# Fitting a nanobody to a Bacteroides fragilis DUF4373 protein

The surface this nanobody covers is mostly helical, with charged and hydrophobic side chains lying close together. It belongs to a DUF4373 domain-containing protein from Bacteroides fragilis.

Target sequence: MAIPYGGINYFPVGVNFMEENAMEVIEAKYGIKSPAIVLKLLCKIYKEGYFIRWDEEQCLIFANKAGREVQAAEVQGIIEILFIKGILDRDSYLENGILTSANIQKVWVEATKRRKRAVGTPLPDGENGKGKQKTGQCIHTTGN

Starting nanobody: EVQLVESGGGLVQAGGSLRLSCVASGISIENSRVAWYRQPPGNERDWVATIFFSSSKAADSVKGRFTVSRDNAKNTLYLQMNSLEPEDTATYYCWDSSSNIWGQGTLVTVSS

Predicted structure:
């Protein structure tokens, strides 16, 4: 199975990840399934590159694929905690509708530094991971 | 069907304040990423501010002067605009990311 252009096959997870404050809060609010939801979300991001577009439709599709007991509202609530605790970059989502982080981008850059990158393939542009386009803002201004 | 209806625009002197409203139907703003944009005369639409749950951000050009908020009971998004400047003159639009639906816009004119 080919990884989409720009994605990576694996990423590091620190051994204390499940004891971090963000993960403890998430598990307290959403139960034992919530670490799996976070892991599935991270896998989705890294499989597609260093960011994904995210809206209610994408959340619904993700929750449906994640399992019968996973609700879209739970996923959105988990993501809000990930923003508050700085695991995902809040400003990139609020401004551009994407899920990313400085750590995700750092991991991606290190994992891909020996790859030939296509002309025009965006690189992360600093810690918040914007690609210089205003994603999620554009349907009436750019013709979609 | 999702509808967004903006109101509260008008003519105001520089330094003044306005509060814009966007009433949503067909969607709950409680769980949506919703935003304000503006289109100055003869220019492209620019991002102004976004809210998602308890998280919000405003563009640098209006930071500290404009505040986005919402009232979930009224299913309404607000934009509080303070210390208005002539360059804030624009048609202001409400936008919902999930449906990709825009409101009709409300005109704000800031006179010197």
């Amino acid at each position: 199975m080919a990884i989409p252009y720009g994605g990576i096959n694996y990423f590091p997870v620190g051994v204390n990840f499940m004891e971090e404050n963000a993960m403890e809060v998430i598990e307290a609010k959403y139960g034992i399934k919530s670490p799996a939801i976070v892991l599935k979300l991270l896998c989705k991001i890294y499989k597609e590159g260093y960011f994904i577009r995210w809206d209610e439709e994408q959340c619904l599709i993700f929750a449906n694929k994640a399992g019968r007991e996973v609700q879209a509202a739970e996923v959105q609530g988990i993501i809000e905690i990930l923003f508050i605790k700085g695991i995902l970059d809040r400003d990139s989502y609020l401004e551009n509708g994407i899920l990313t982080s400085a750590n995700i981008q750092k991991v991606w850059v290190e994992a891909t530094k020996r790859r030939k990158r296509a002309v025009g393939t965006p690189l992360p542009d600093g810690e918040n991971g914007k690609g210089k386009q205003k994603t999620g803002q554009c349907i009436h201004t750019t013709g979609n | 069907e999702v509808q967004l209806v903006e109101s509260g625009g008008g003519l105001v002197q520089a330094g003044g304040s306005l509060r814009l409203s966007c009433v949503a139907s067909g969607i709950s703003i409680e769980n949506s990423r919703v935003a304000w944009y503006r289109q100055p005369p003869g220019n492209e639409r620019d991002w102004v501010a976004t809210i998602f749950f308890s998280s919000s951000k405003a563009a640098d050009s209006v930071k500290g002067r404009f505040t986005v908020s919402r009232d979930n009971a009224k299913n309404t998004l607000y934009l509080q605009m303070n210390s208005l400047e002539p360059e804030d003159t624009a048609t202001y639009y409400c936008w919902d990311s999930s449906s990709n639906i825009w409101g009709q816009g409300t005109l704000v004119t800031v006179s010197s």

Every structure and binding outcome here is computed rather than measured. Numbering runs sequentially along each chain, without an antibody scheme. Each variant is built on and compared with the reference, the best design so far.

## 1. R33T and S54A

This variant is predicted to bind far more weakly than the starting reference. The binder's R33, in CDR1, rests against target Y93, while its S54, in CDR2, hydrogen-bonds to target E80. The variant has no reliable pose, and either replacement could be responsible.

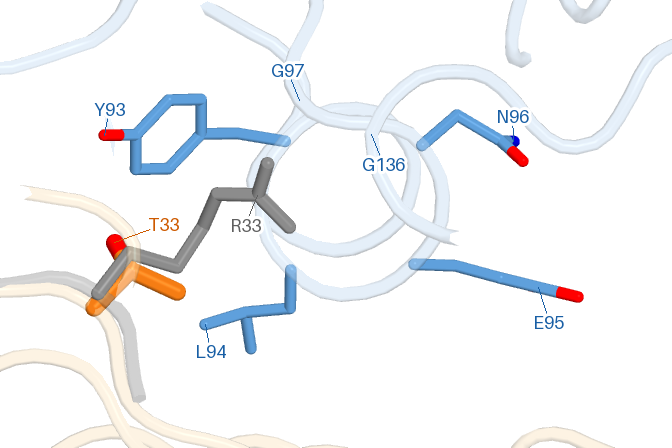
R33T laid onto the earlier pose, with the old side chain gray, the new one orange, and target residues including Y93, L94 and G97 blue. The close-ups each come from a single predicted structure, whose polar contacts are dashed; some don't hold up in repeat predictions, and the text doesn't count them.

## 2. S55A and S56D

With S55A and S56D, predicted binding weakens. In CDR2, binder S55 hydrogen-bonds to target E80 and lies against R90 and L94, while binder S56 only grazes that leucine. Losing a hydroxyl or adding negative charge near an acidic surface might hurt, but the new contacts are uncertain.

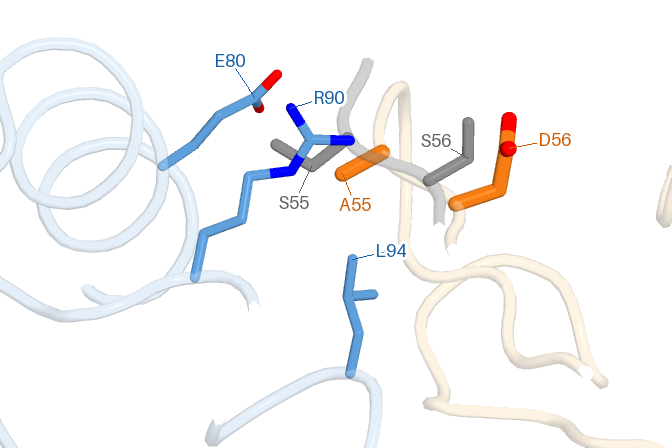
S55A and S56D beside target E80, R90 and L94.

## 3. F53R

The model suggests that F53R lowers affinity. Binder F53, in CDR2, lies against target Q76 and E80. Arginine looks like a natural partner for that glutamate, yet no dependable pose emerges, hinting that nonpolar packing matters more here.

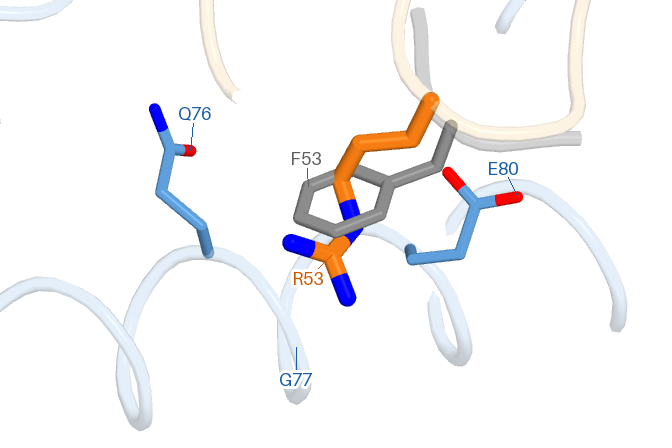
F53R near target Q76, G77 and E80.

## 4. I27T and S56I

This variant is a weaker predicted binder than the reference. The binder's I27, in CDR1, brushes target E56, and its S56 brushes target L94. These marginal contacts do not explain the loss, and the variant's placement is uncertain.

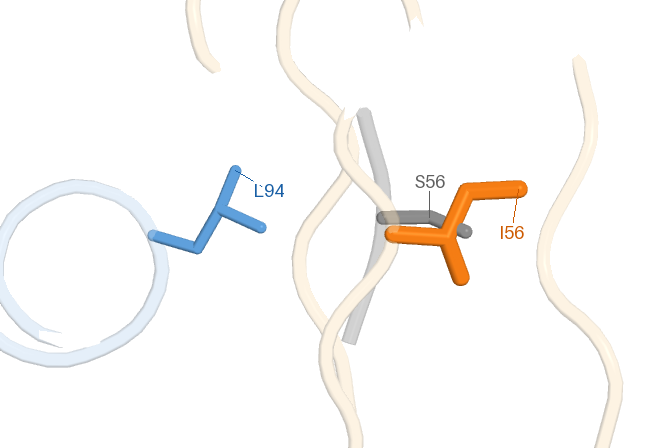
S56I laid onto the earlier pose beside target L94.

## 5. F53M

With F53M, predicted binding improves, giving a new reference. Methionine keeps the contacts with target Q76 and E80 and adds G77. A flexible, uncharged chain may follow this helix better than phenylalanine or arginine. Elsewhere, binder S32 gains a hydrogen bond to target E56, and binder R33 bonds to the target's L94 backbone and meets G97.

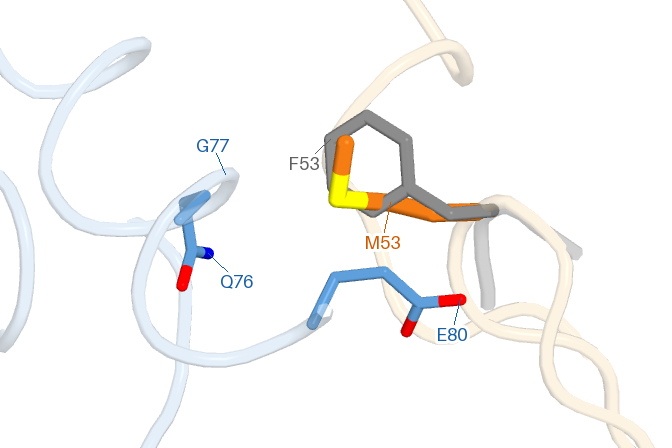
F53M with target Q76, G77 and E80.

## 6. I51V and S98I

The model suggests that I51V and S98I leave affinity far lower. Binder I51, in CDR2, hardly reaches target L94, while binder S98, in CDR3, sits against target E56. Isoleucine may suit that carboxylate poorly, but there is no trustworthy pose and neither replacement is tested alone.

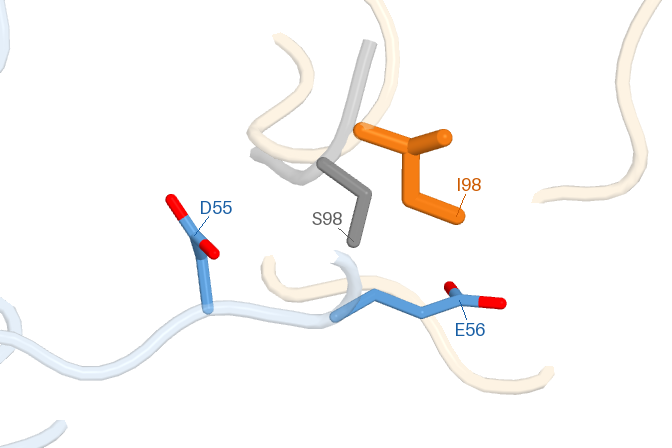
S98I near target D55 and E56.

## 7. S99R

The S99R variant is a stronger predicted binder and becomes the reference. Serine at this CDR3 position has no lasting contact with the target. The longer, positively charged arginine forms a salt bridge with target E56, which probably accounts for the gain.

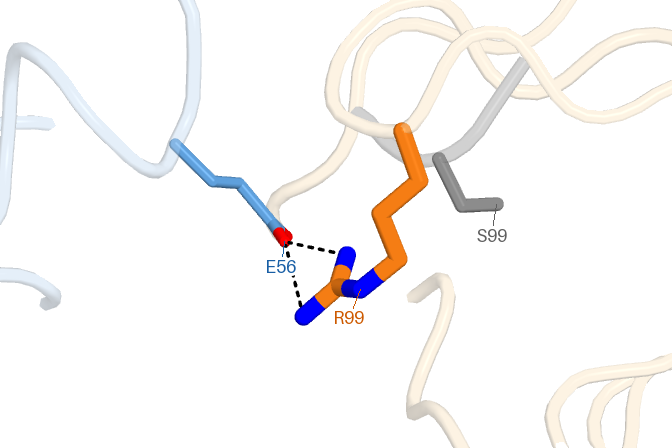
S99R beside target E56.

## 8. K57Q

With K57Q, predicted binding weakens sharply. Binder K57, in CDR2, lies along target L94 and forms salt bridges with D91 and E95. Neutral glutamine cannot supply that charge pairing, a likely reason the variant finds no convincing pose.

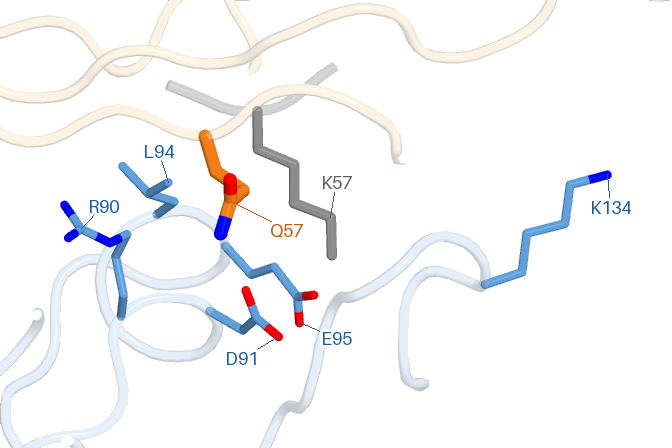
K57Q among target residues including D91, L94 and E95.

## 9. S55L

The model suggests that S55L leaves affinity far higher, and it is carried forward. In the reference, binder S55 touches target R90 and L94. Leucine retains these neighbours and reaches target F83, apparently filling a hydrophobic patch that serine leaves open.

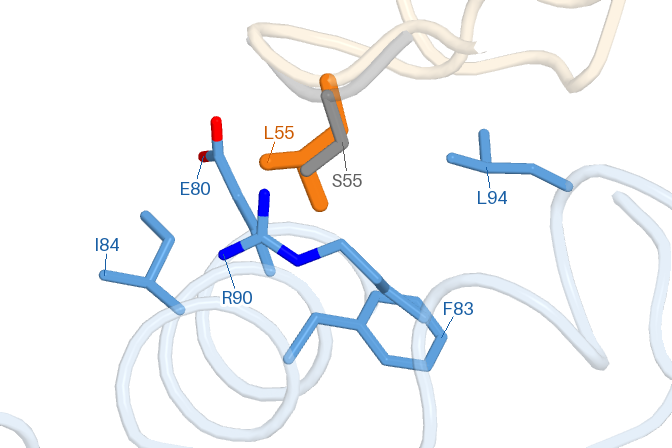
S55L among target residues including F83, R90 and L94.

## 10. N31F and F52W

This variant is predicted to bind more strongly and becomes the reference. In CDR1, binder position 31 trades a backbone hydrogen bond to target Q76 for packing against E56, A73 and Q76. In CDR2, binder W52 keeps phenylalanine's contacts with target Q76, E80, F83 and Y93 and adds I79.

Either larger side chain could be helping. The gain comes despite binder R33 losing a hydrogen bond to the target's E95 backbone.

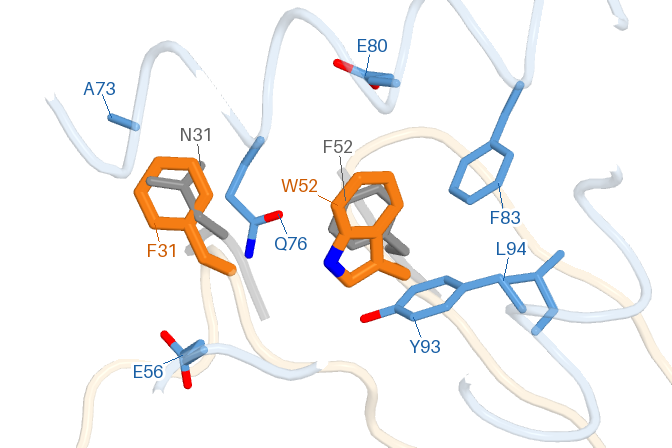
N31F and F52W with target residues including E56, A73, Q76, F83 and Y93.

## 11. F31R

With F31R, predicted binding holds about steady, and the reference keeps F31. Arginine still meets target Q76 but gives up E56 and A73, suggesting that the ring's wider contact is dispensable.

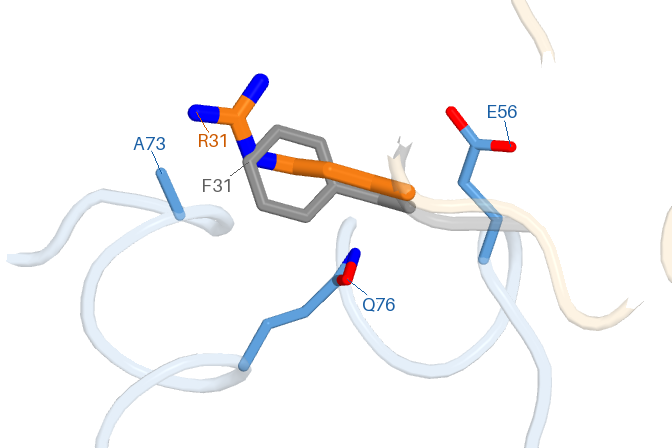
F31R near target E56, A73 and Q76.

## 12. L55P

The model suggests that L55P greatly lowers affinity. Binder L55 nestles against target F83, R90 and L94, whereas the proline variant cannot be placed reliably. Proline has less reach and restricts the backbone, so it may both uncover the patch and distort CDR2.

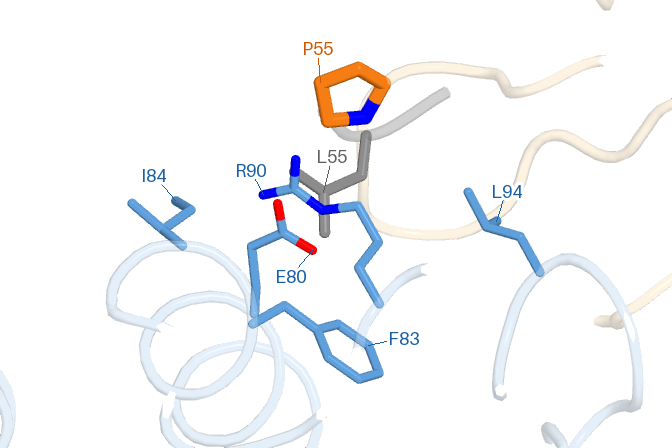
L55P among target residues including F83, R90 and L94.

## 13. T50S and S98D

This variant is a far weaker predicted binder, with no clear pose. Binder T50, in CDR2, leans on target L94 and hydrogen-bonds to its backbone, while binder S98 skims target D55 and E56. Losing threonine's methyl group could loosen the packing, and aspartate could repel the acidic pair. The effects cannot be separated.

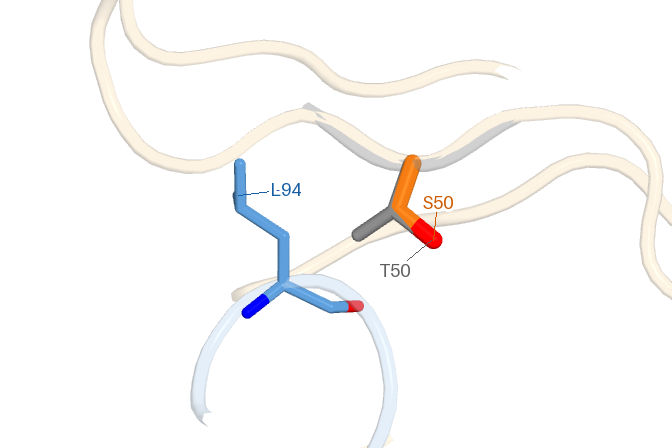
T50S laid onto the earlier pose beside target L94.

## 14. W95Y

With W95Y, predicted binding is essentially unchanged, so the reference stands. Binder W95, in CDR3, has no persistent target contact, and tyrosine only grazes target E127 and K130. Binder T50 loses its hydrogen bond to the target's L94 backbone without evident net cost.

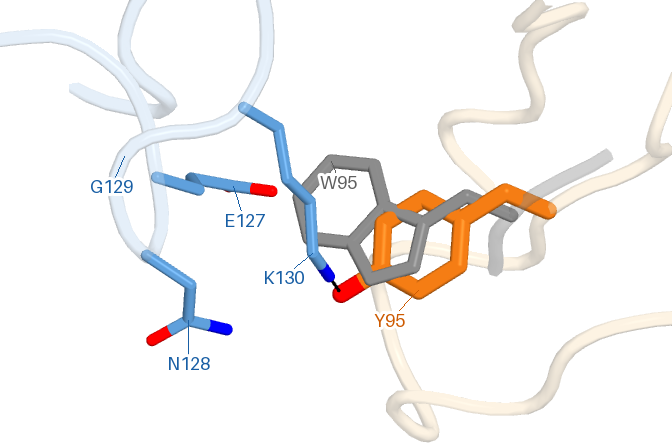
W95Y near target E127, N128, G129 and K130.

## 15. S32R

The model suggests that S32R leaves affinity about where it was, and it is not kept. This CDR1 position exchanges a hydrogen bond to target E56 for packing and a salt bridge, while binder S98 gains contact with target D55. Since the reference's R99 already pairs with target E56, another arginine may add little.

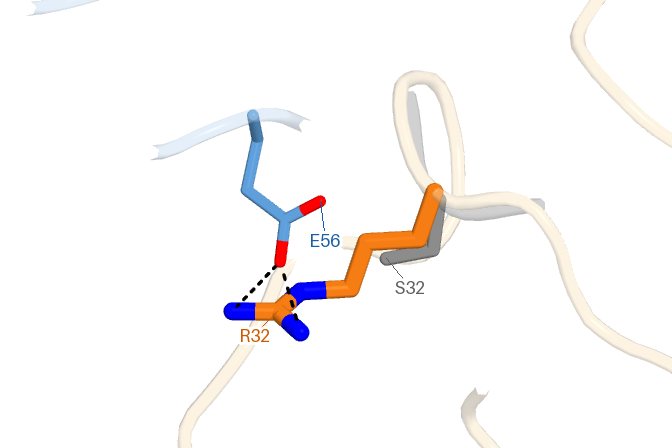
S32R beside target E56.

## 16. R33Y

The R33Y variant is predicted to bind far more weakly than the reference. Binder R33 lies against target Y93, L94 and G97, hydrogen-bonding to the backbone of Y93 and L94. Tyrosine keeps that packing but bonds to the target backbone at L94 and E95, and the nanobody shifts.

Binder W47 gains packing and a backbone hydrogen bond with target L94, binder S98 meets target D55, and binder F31 leaves target A73. Arginine may hold an alignment whose loss the new contacts cannot offset.

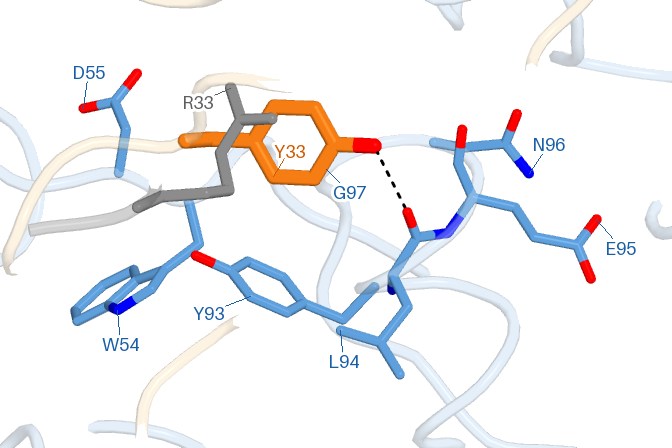
R33Y with target residues including Y93, L94, E95 and G97.

## 17. S54T

With S54T, predicted binding falls steeply. Threonine preserves the backbone and side-chain hydrogen bonds from binder S54 to target E80, so those contacts do not explain the drop. The nanobody does move, perhaps to accommodate the extra methyl group.

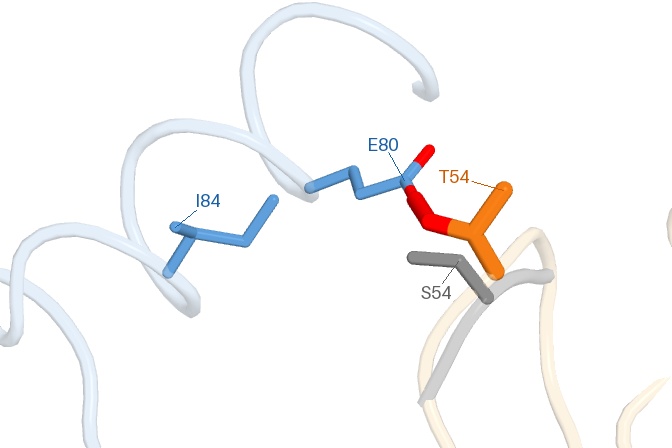
S54T beside target E80 and I84.

## What this target wants from a binder

The best design is variant 10, which carries N31F, F52W, F53M, S55L and S99R. It is predicted to bind far better than the starting nanobody, with a confidently modelled interface.

Final sequence: EVQLVESGGGLVQAGGSLRLSCVASGISIEFSRVAWYRQPPGNERDWVATIWMSLSKAADSVKGRFTVSRDNAKNTLYLQMNSLEPEDTATYYCWDSSRNIWGQGTLVTVSS

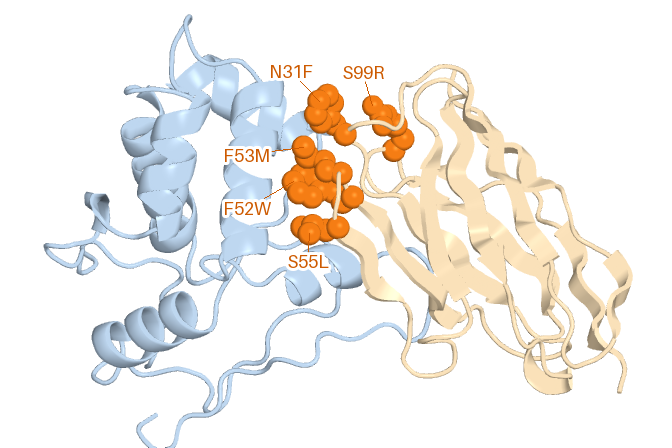
The final complex, with the target pale blue, the binder pale orange, and side chains that differ from the start as orange spheres.

The predictions favor nonpolar CDR2 side chains against the target's helices. The clearest case is leucine at binder position 55, covering target F83, R90 and L94. Methionine suits binder position 53, and an aromatic ring at 52 spans target Q76, F83 and Y93, although tryptophan's own contribution is not isolated. Binder position 31 accepts phenylalanine or arginine.

Around that core, they favor well-placed polar groups: binder K57 against target D91 and E95, binder R99 against target E56, binder R33 along the target's Y93 and L94 backbone, and the binder's small S54 at target E80.

They disfavor proline at binder position 55, glutamine at 57, tyrosine at 33 and threonine at 54. Isoleucine and aspartate at 98 are suspect, though each appears only alongside another replacement. Even on this acidic surface, positive charge needs the right location: in the predictions, a new arginine helps at binder position 99, changes little at 31 or 32, and hurts at 53.